# Nanobody variants against a DUF1059 domain-containing protein

Target, a DUF1059 domain-containing protein: MTTEQQRDEGRTAVQVACDTEVSGCVFLMRTEADDKDRLLEITRDHVSEQHGKEYSLEEIEEQHMTDVEV

Starting nanobody, numbered sequentially along the chain: QVQLVESGGGLVQAGGSLRLSCAASRRSSSILVMAWFRQAPGKEREFVAKIEFLLDEATYGDSVKGRFTISRDKGKNTVYLQMDSLKPEDTAVYYCAAISPEYYGRRLGPYDYWGQGTQVTVSS

Here is the predicted structure of the unmutated complex.
């Protein structure tokens, strides 16, 4: 009971999203905060491969990744 | 909260140019989109331009396409609106607006944050 409910309180996730109306891009990824490195790498690869845009992981983390509460 | 502050408005003759700036006071948090709207007295607010931050892609309202350019500084939450070939009908209060990713997936909804506006007056 207590352990199960603790997983729902104050959980923070990380996310990157495109705005499809502006760019036509449908990319949205949200994952656990401790899985951040995978999010950053997938985002980098997506924007490079699908949009020809090159970002460092640091740029994505600092300017495009958001913490969200779930 | 995000506070948006516009600057760069003024009086200019038709055919002239102005550059508007909008600075967001938000620290390291992400901005998904920043946009410009305008409103002339007695008229409804009109979409002017918007830029999506991840891909730096922009869209424009039909009435300004080809004359206005929206851009931003990389690494900053500041956008610019370069307005060229200005016409008297461009006279309006110009507002900056922003969408934060906290409302991800809500592209159709209202912008979350708005500035106070800057006046642009284009004389004949």

All structures and binding outcomes described here are computational predictions, not measurements.

## S30→F

The first variant exchanges a small polar serine in the binder's CDR1 for phenylalanine. The model cannot place the starting nanobody reliably on the target, so S30 has no known partners. The variant scores below the start. Its position is just as uncertain, leaving no contacts to explain the decline.

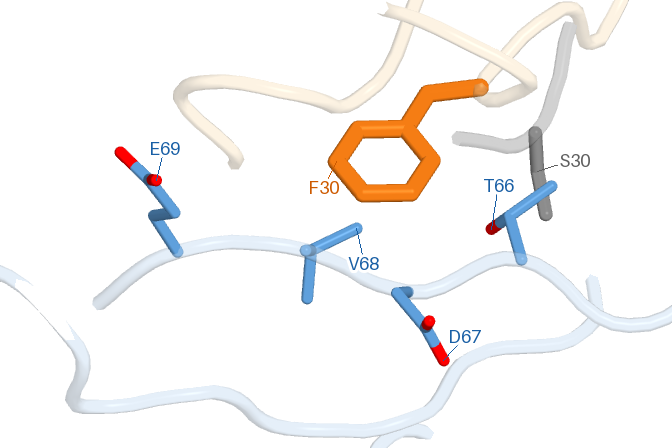
S30→F near target T66, D67, V68 and E69, with the old binder overlaid on the new pose, the old side chain in gray, the new one in orange and target residues in blue. Throughout, dashed lines are the polar contacts of just the one model drawn; some don't hold up in repeat predictions, and the text doesn't count them.

## S28→L

Another CDR1 serine, also without assigned contacts, becomes leucine. This variant scores level with the start and is not kept. The added hydrophobic surface does not settle the nanobody on any site.

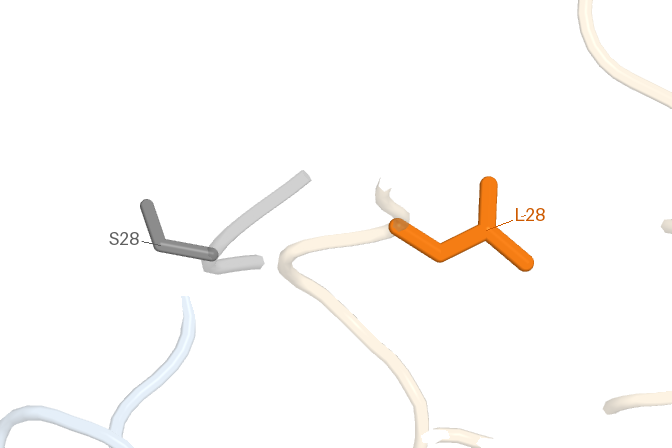
S28→L with the old binder overlaid on the new pose and no target residue near enough to draw.

## V33→Y, E52→V and E57→Q

These replacements enlarge binder V33 in CDR1 and remove the charges of E52 and E57 in CDR2, none of which has a defined partner. Together they are expected to hurt. The binding mode remains unresolved, and the loss cannot be assigned to any one of them.

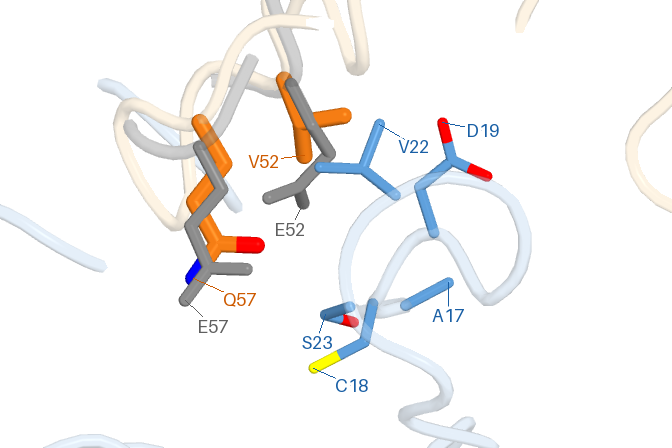
E52→V and E57→Q beside target A17, C18, D19, V22 and S23.

## S30→A

Alanine removes the hydroxyl of binder S30, whose contacts in the start are unknown. By the model, the variant is about as likely to bind as before. A30 does rest against target H64, but that contact brings no net benefit, and the start remains the best design so far.

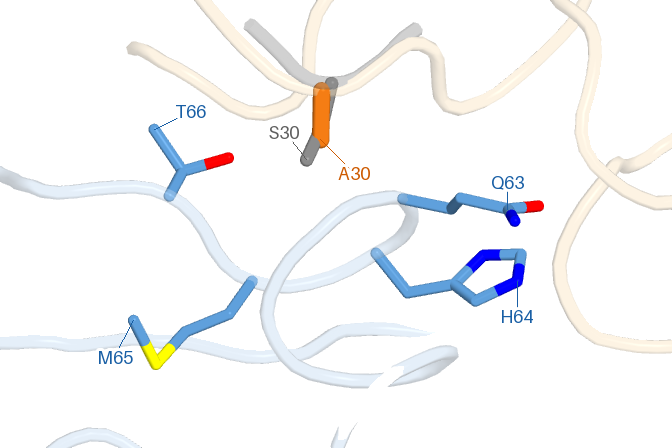
S30→A beside target Q63, H64, M65 and T66.

## E52→I

Binder E52, with no established partner, gives way to a branched hydrophobic residue. The result scores below the start and cannot be placed with confidence. Both variants with a hydrophobic residue here have declined, which hints that the acidic group is useful.

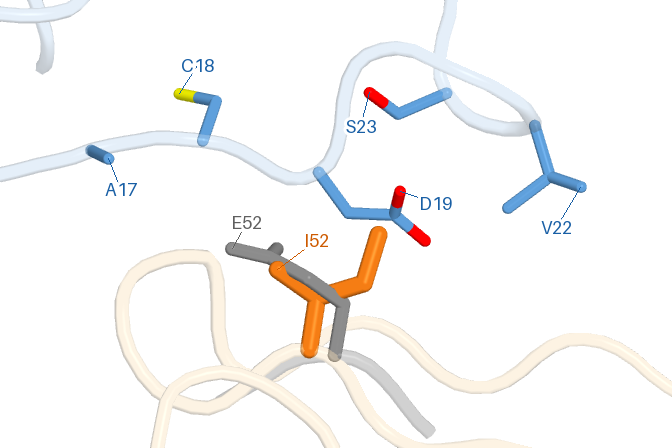
E52→I beside target A17, C18, D19, V22 and S23.

## F53→M, L55→N and R107→N

In the binder's CDR2, a flexible methionine replaces F53 and a polar asparagine replaces L55, while R107 in CDR3 loses its charge. The original residues have no dependable contacts. The model finds this combination less likely to bind. Loss of hydrophobic surface in CDR2 could contribute, but without a settled complex that is only a guess.

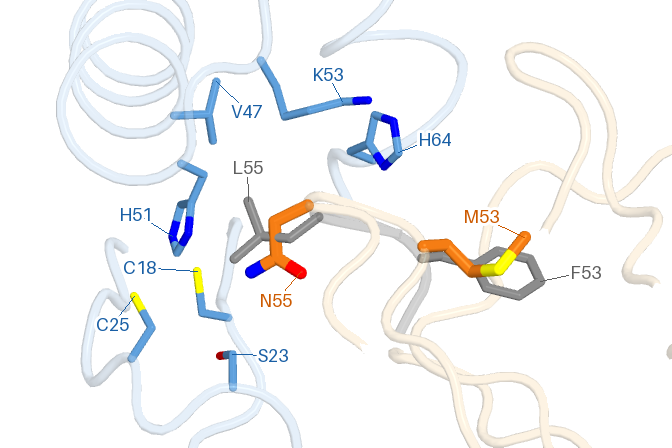
L55→N and F53→M beside target C18, S23, C25, V47, H51, K53 and H64.

## L54→P

Proline takes the place of binder L54 in CDR2, whose partners are likewise undefined. The replacement is expected to hurt, and the nanobody still finds no clear orientation. Proline restricts the backbone, lacks an amide hydrogen and reaches less far than leucine, any of which might matter.

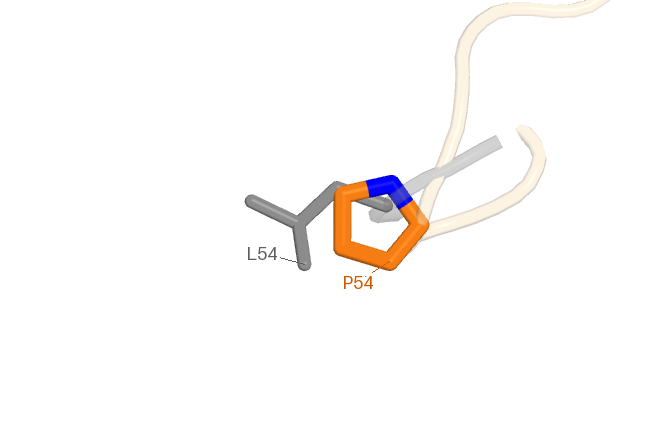
L54→P with the old binder overlaid on the new pose and no target residue within drawing range.

## G105→Y

Binder G105 in CDR3, which has no side chain and no known contacts, becomes tyrosine. The variant scores above the start and becomes the best design so far. The model can now place the nanobody on the target, yet Y105 itself makes no lasting contact. The effect may be indirect, since replacing glycine narrows the range of shapes a loop can adopt.

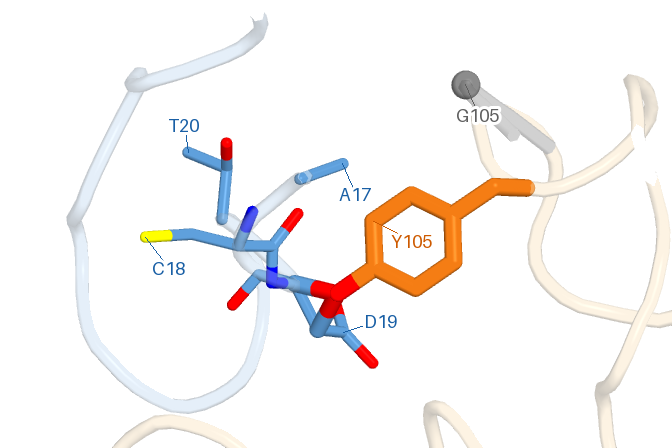
G105→Y near target A17, C18, D19 and T20.

## K50→I, L55→Y and Y105→E

In the design carrying Y105, binder K50 forms salt bridges with target D19 and E21 and lies against V22, while binder L55 touches target C25 and H51. This variant makes the lysine hydrophobic, the leucine aromatic and the noncontacting Y105 acidic. It is far less likely to bind, by the model, and the defined pose disappears. Isoleucine cannot pair with the target's acidic residues, a plausible cause, although the other replacements may share responsibility.

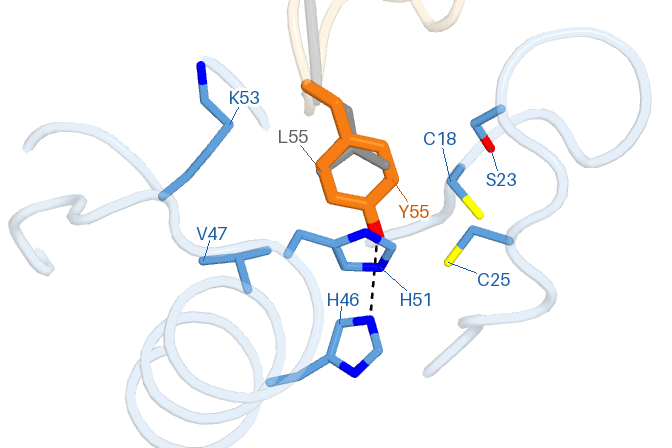
L55→Y beside target C18, S23, C25, H46, V47, H51 and K53.

## F53→Y

This replacement adds a hydroxyl to binder F53, which only grazes target Y55 and H64. It scores below the best design so far. The nanobody's placement becomes uncertain again, so no contacts show why so modest a change is unfavorable in this setting.

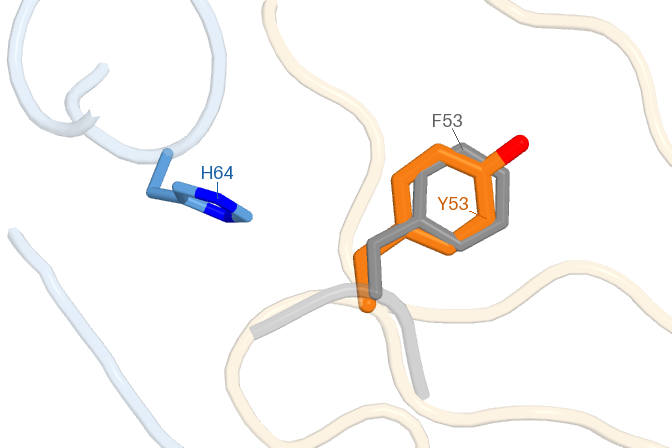
F53→Y beside target H64.

## E102→W

Binder E102 in CDR3 sits at the fringe of target D67, V68 and E69, and is replaced by tryptophan. The change is expected to hurt badly, and no reliable complex remains. The faint original contacts do not account for so large a loss, though the bulky ring might disturb the loop or its approach to the target strand.

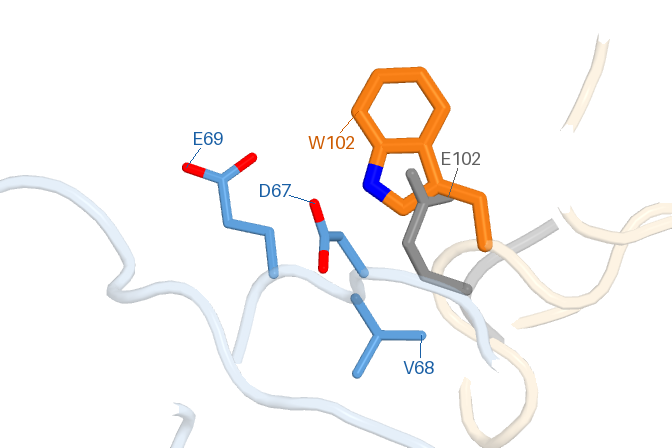
E102→W beside target D67, V68 and E69.

## S30→F, V33→P and F53→Y

Three replacements are made together in the Y105 design. There, binder S30 lies against target H64 and hydrogen-bonds to the backbone of H64 and M65, binder V33 touches target D19, and binder F53 brushes target Y55 and H64. The variant scores far above its parent, and all three replacements are carried forward.

The nanobody shifts on the target. In CDR1, F30 now rests on target D67 and E69, S29 forms hydrogen bonds with target D67, including one between backbones, and I31 meets target H64. P33 has no persistent partner. In CDR2, Y53 hydrogen-bonds to the backbone of target A17, lies against target H64 and T66, and bonds to H64 through its own backbone. The shift costs the binder the contacts of L55 with target C25 and E57 with target S23, and the salt bridge from D56 to target K53.

S30→F and F53→Y were each unfavorable alone, the former on the starting sequence, so their value appears to depend on context. Proline may shape CDR1 to lie along the target strand, but no variant isolates its contribution.

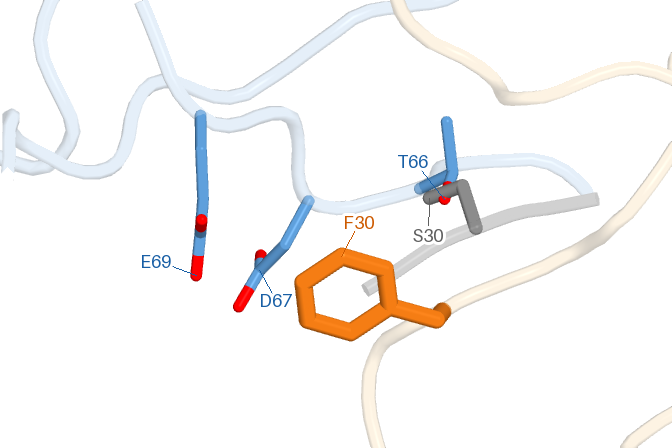
S30→F beside target T66, D67 and E69, with the old binder overlaid on the new pose.

## Y53→F, R106→E and P110→E

Binder Y53, bonded to target A17 and H64 and lying against T66, reverts to phenylalanine. R106 and P110, CDR3 residues with no regular target contact, both become glutamate. The combination is expected to hurt. F53 retains only the backbone hydrogen bond to target H64, and binder I31 loses its side-chain packing with target H64 and T66. This suggests that the hydroxyl holds the ring in place. The new glutamates touch nothing consistently, but extra negative charge near an acidic target could also contribute.

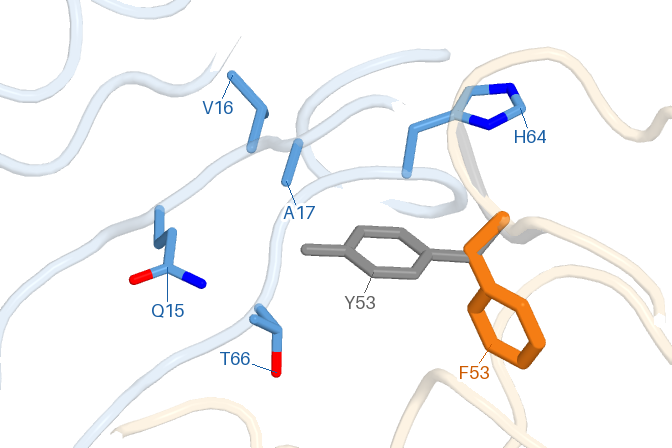
Y53→F beside target Q15, V16, A17, H64 and T66.

## L55→D

Binder L55, nestled against target C18, V47, H51 and K53, becomes aspartate. By the model, binding is much less likely, and the pose is no longer dependable. Despite the nearby lysine, the site probably needs a nonpolar side chain, because burying a carboxylate strips it of water. The earlier variants with asparagine or tyrosine here also declined, though both carried other replacements.

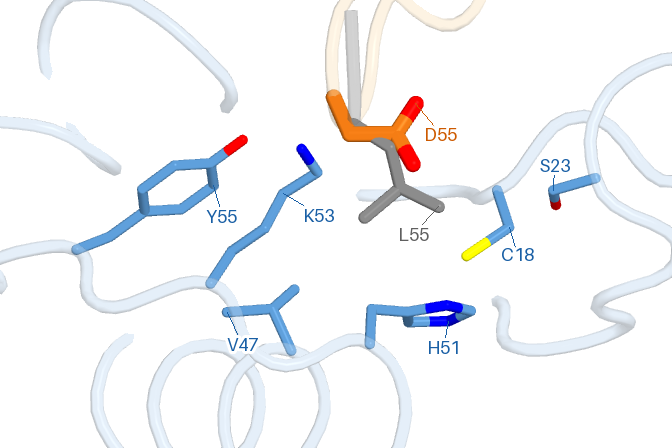
L55→D beside target C18, S23, V47, H51, K53 and Y55, with the variant overlaid on the earlier design's pose.

## S29→F, F30→L and P101→F

All three binder positions face the target's C-terminal strand. S29 hydrogen-bonds to target D67, F30 covers D67 and E69, and P101 in CDR3 rests on T66 and V68 while its backbone bonds to target Q15. The variant scores far below the best design so far.

F29 only skims target D67, without the hydrogen bonds, and L30 makes no stable contact. F101 keeps only target V68, with which binder E102 loses touch. The grip on the strand seems to loosen at several points, so no single replacement can be blamed.

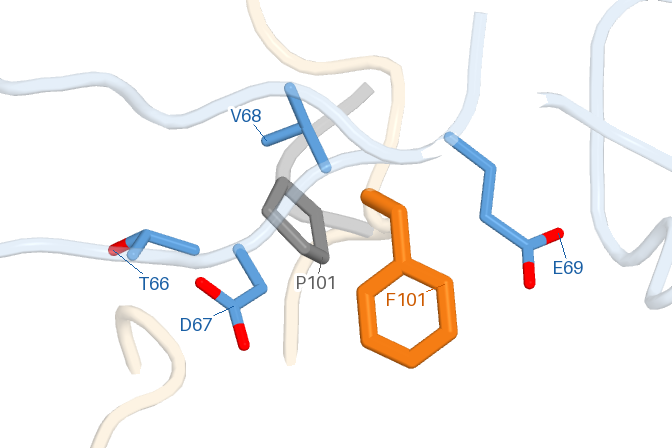
P101→F beside target T66, D67, V68 and E69.

## L54→F

Binder L54 occupies a largely hydrophobic pocket formed by target A17, C18, F27, T43, V47 and H64, with backbone hydrogen bonds to target Y55 and H64. Phenylalanine here is expected to hurt greatly.

The ring keeps those hydrogen bonds and reaches target V16 and H46, and binder L108 gains contact with target E21. However, its packing with target H64 is lost, as are the backbone bond from binder S29 to target D67 and the contact of binder L55 with target C18. A larger residue probably fits only by displacing its neighbors. Together with the proline result, this suggests that the pocket suits leucine's particular size and shape.

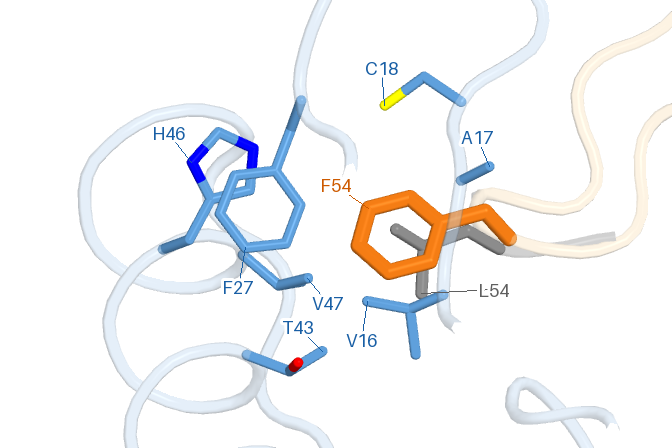
L54→F among target V16, A17, C18, F27, T43, H46 and V47.

## R26→A

Binder R26, at the start of CDR1, has no sustained contact with the target and is shortened to alanine. The model finds the variant more likely to bind, making it the best design so far. A26 does not engage the target either, so contacts leave the gain unexplained. A change in the loop's preferred shape is one possibility.

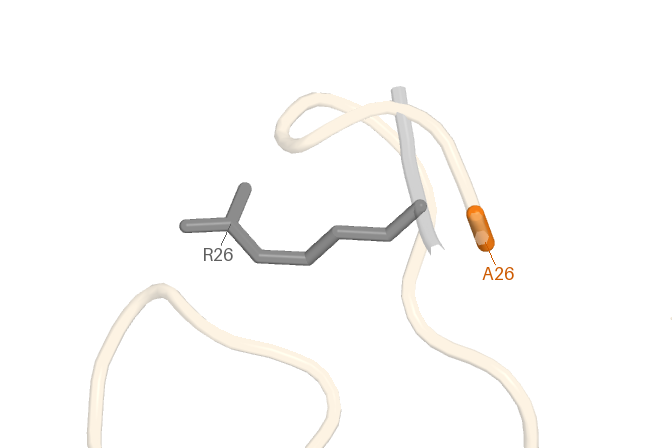
R26→A, with no target residue close enough to be shown.

## I31→S, P101→S and E102→L

Binder I31 lies against target H64 and T66, P101 against T66 and V68, and E102 against V68. The first two become serine and the third leucine. This variant scores far below the design carrying A26.

The serines preserve the backbone hydrogen bonds, from position 31 to target T66 and from position 101 to target Q15, but lose the packing. L102 merely brushes target R30. Binder S29 and F30 also draw away from target D67. Backbone bonds alone appear insufficient to hold the strand, although the three effects cannot be separated.

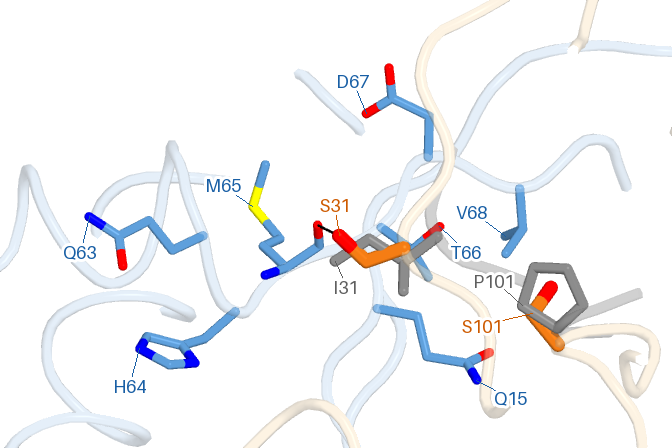
I31→S and P101→S beside target Q15, Q63, H64, M65, T66, D67 and V68.

## The resulting design

The best design overall carries R26→A, S30→F, V33→P, F53→Y and G105→Y. It scores far above the start, and its predicted interface is confident.

Its sequence is: QVQLVESGGGLVQAGGSLRLSCAASARSSFILPMAWFRQAPGKEREFVAKIEYLLDEATYGDSVKGRFTISRDKGKNTVYLQMDSLKPEDTAVYYCAAISPEYYYRRLGPYDYWGQGTQVTVSS

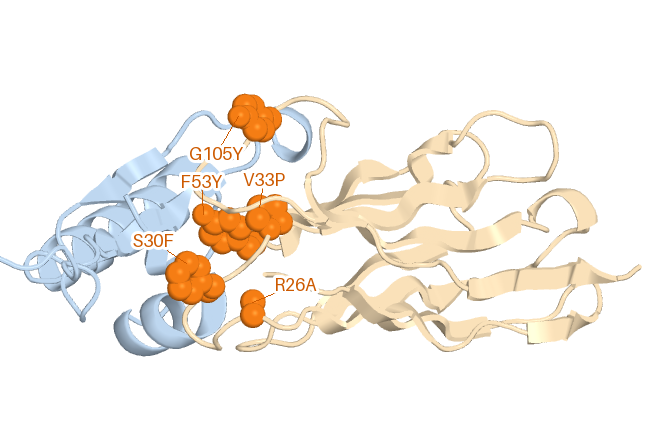
The whole final complex, with the target in pale blue, the binder in pale orange and side chains that differ from the start as orange spheres.

## What the predictions favor against this target

The predictions favor leucine at binder positions 54 and 55, with L54 in the pocket around target A17, F27, T43 and V47, and L55 against target C18, V47 and H51. Beside them, tyrosine suits position 53 in the final pose, where it lies on target H64 and T66 and hydrogen-bonds to Q15.

The target's C-terminal strand calls for both hydrogen bonds and close packing. The binder supplies a small polar S29 at target D67, an aromatic F30 across D67 to E69, a hydrophobic I31 at H64 and T66, and P101 and E102 at V68. Most of these were altered only in groups, so their individual importance is less certain.

The acidic patch at target D19 and E21 is matched by the positive charge of binder K50, with binder E52 bonding to the backbone of D19. Further contacts, never tested by replacement, come from binder R27 pairing with target E69, Y104 bonding to target D19, and framework R72 and K74 meeting target Q63. Away from direct contact, the model prefers A26 and Y105, with P33 retained as part of a combination.

The predictions argue against proline or phenylalanine at binder position 54, aspartate at 55, tryptophan at 102 and, more tentatively, hydrophobic residues at 50 or 52. They also discourage trading the side chains that cover the target strand for small polar ones. Extra bulk is no guarantee of a better fit, and a replacement that is unfavorable alone may still belong in a favorable combination.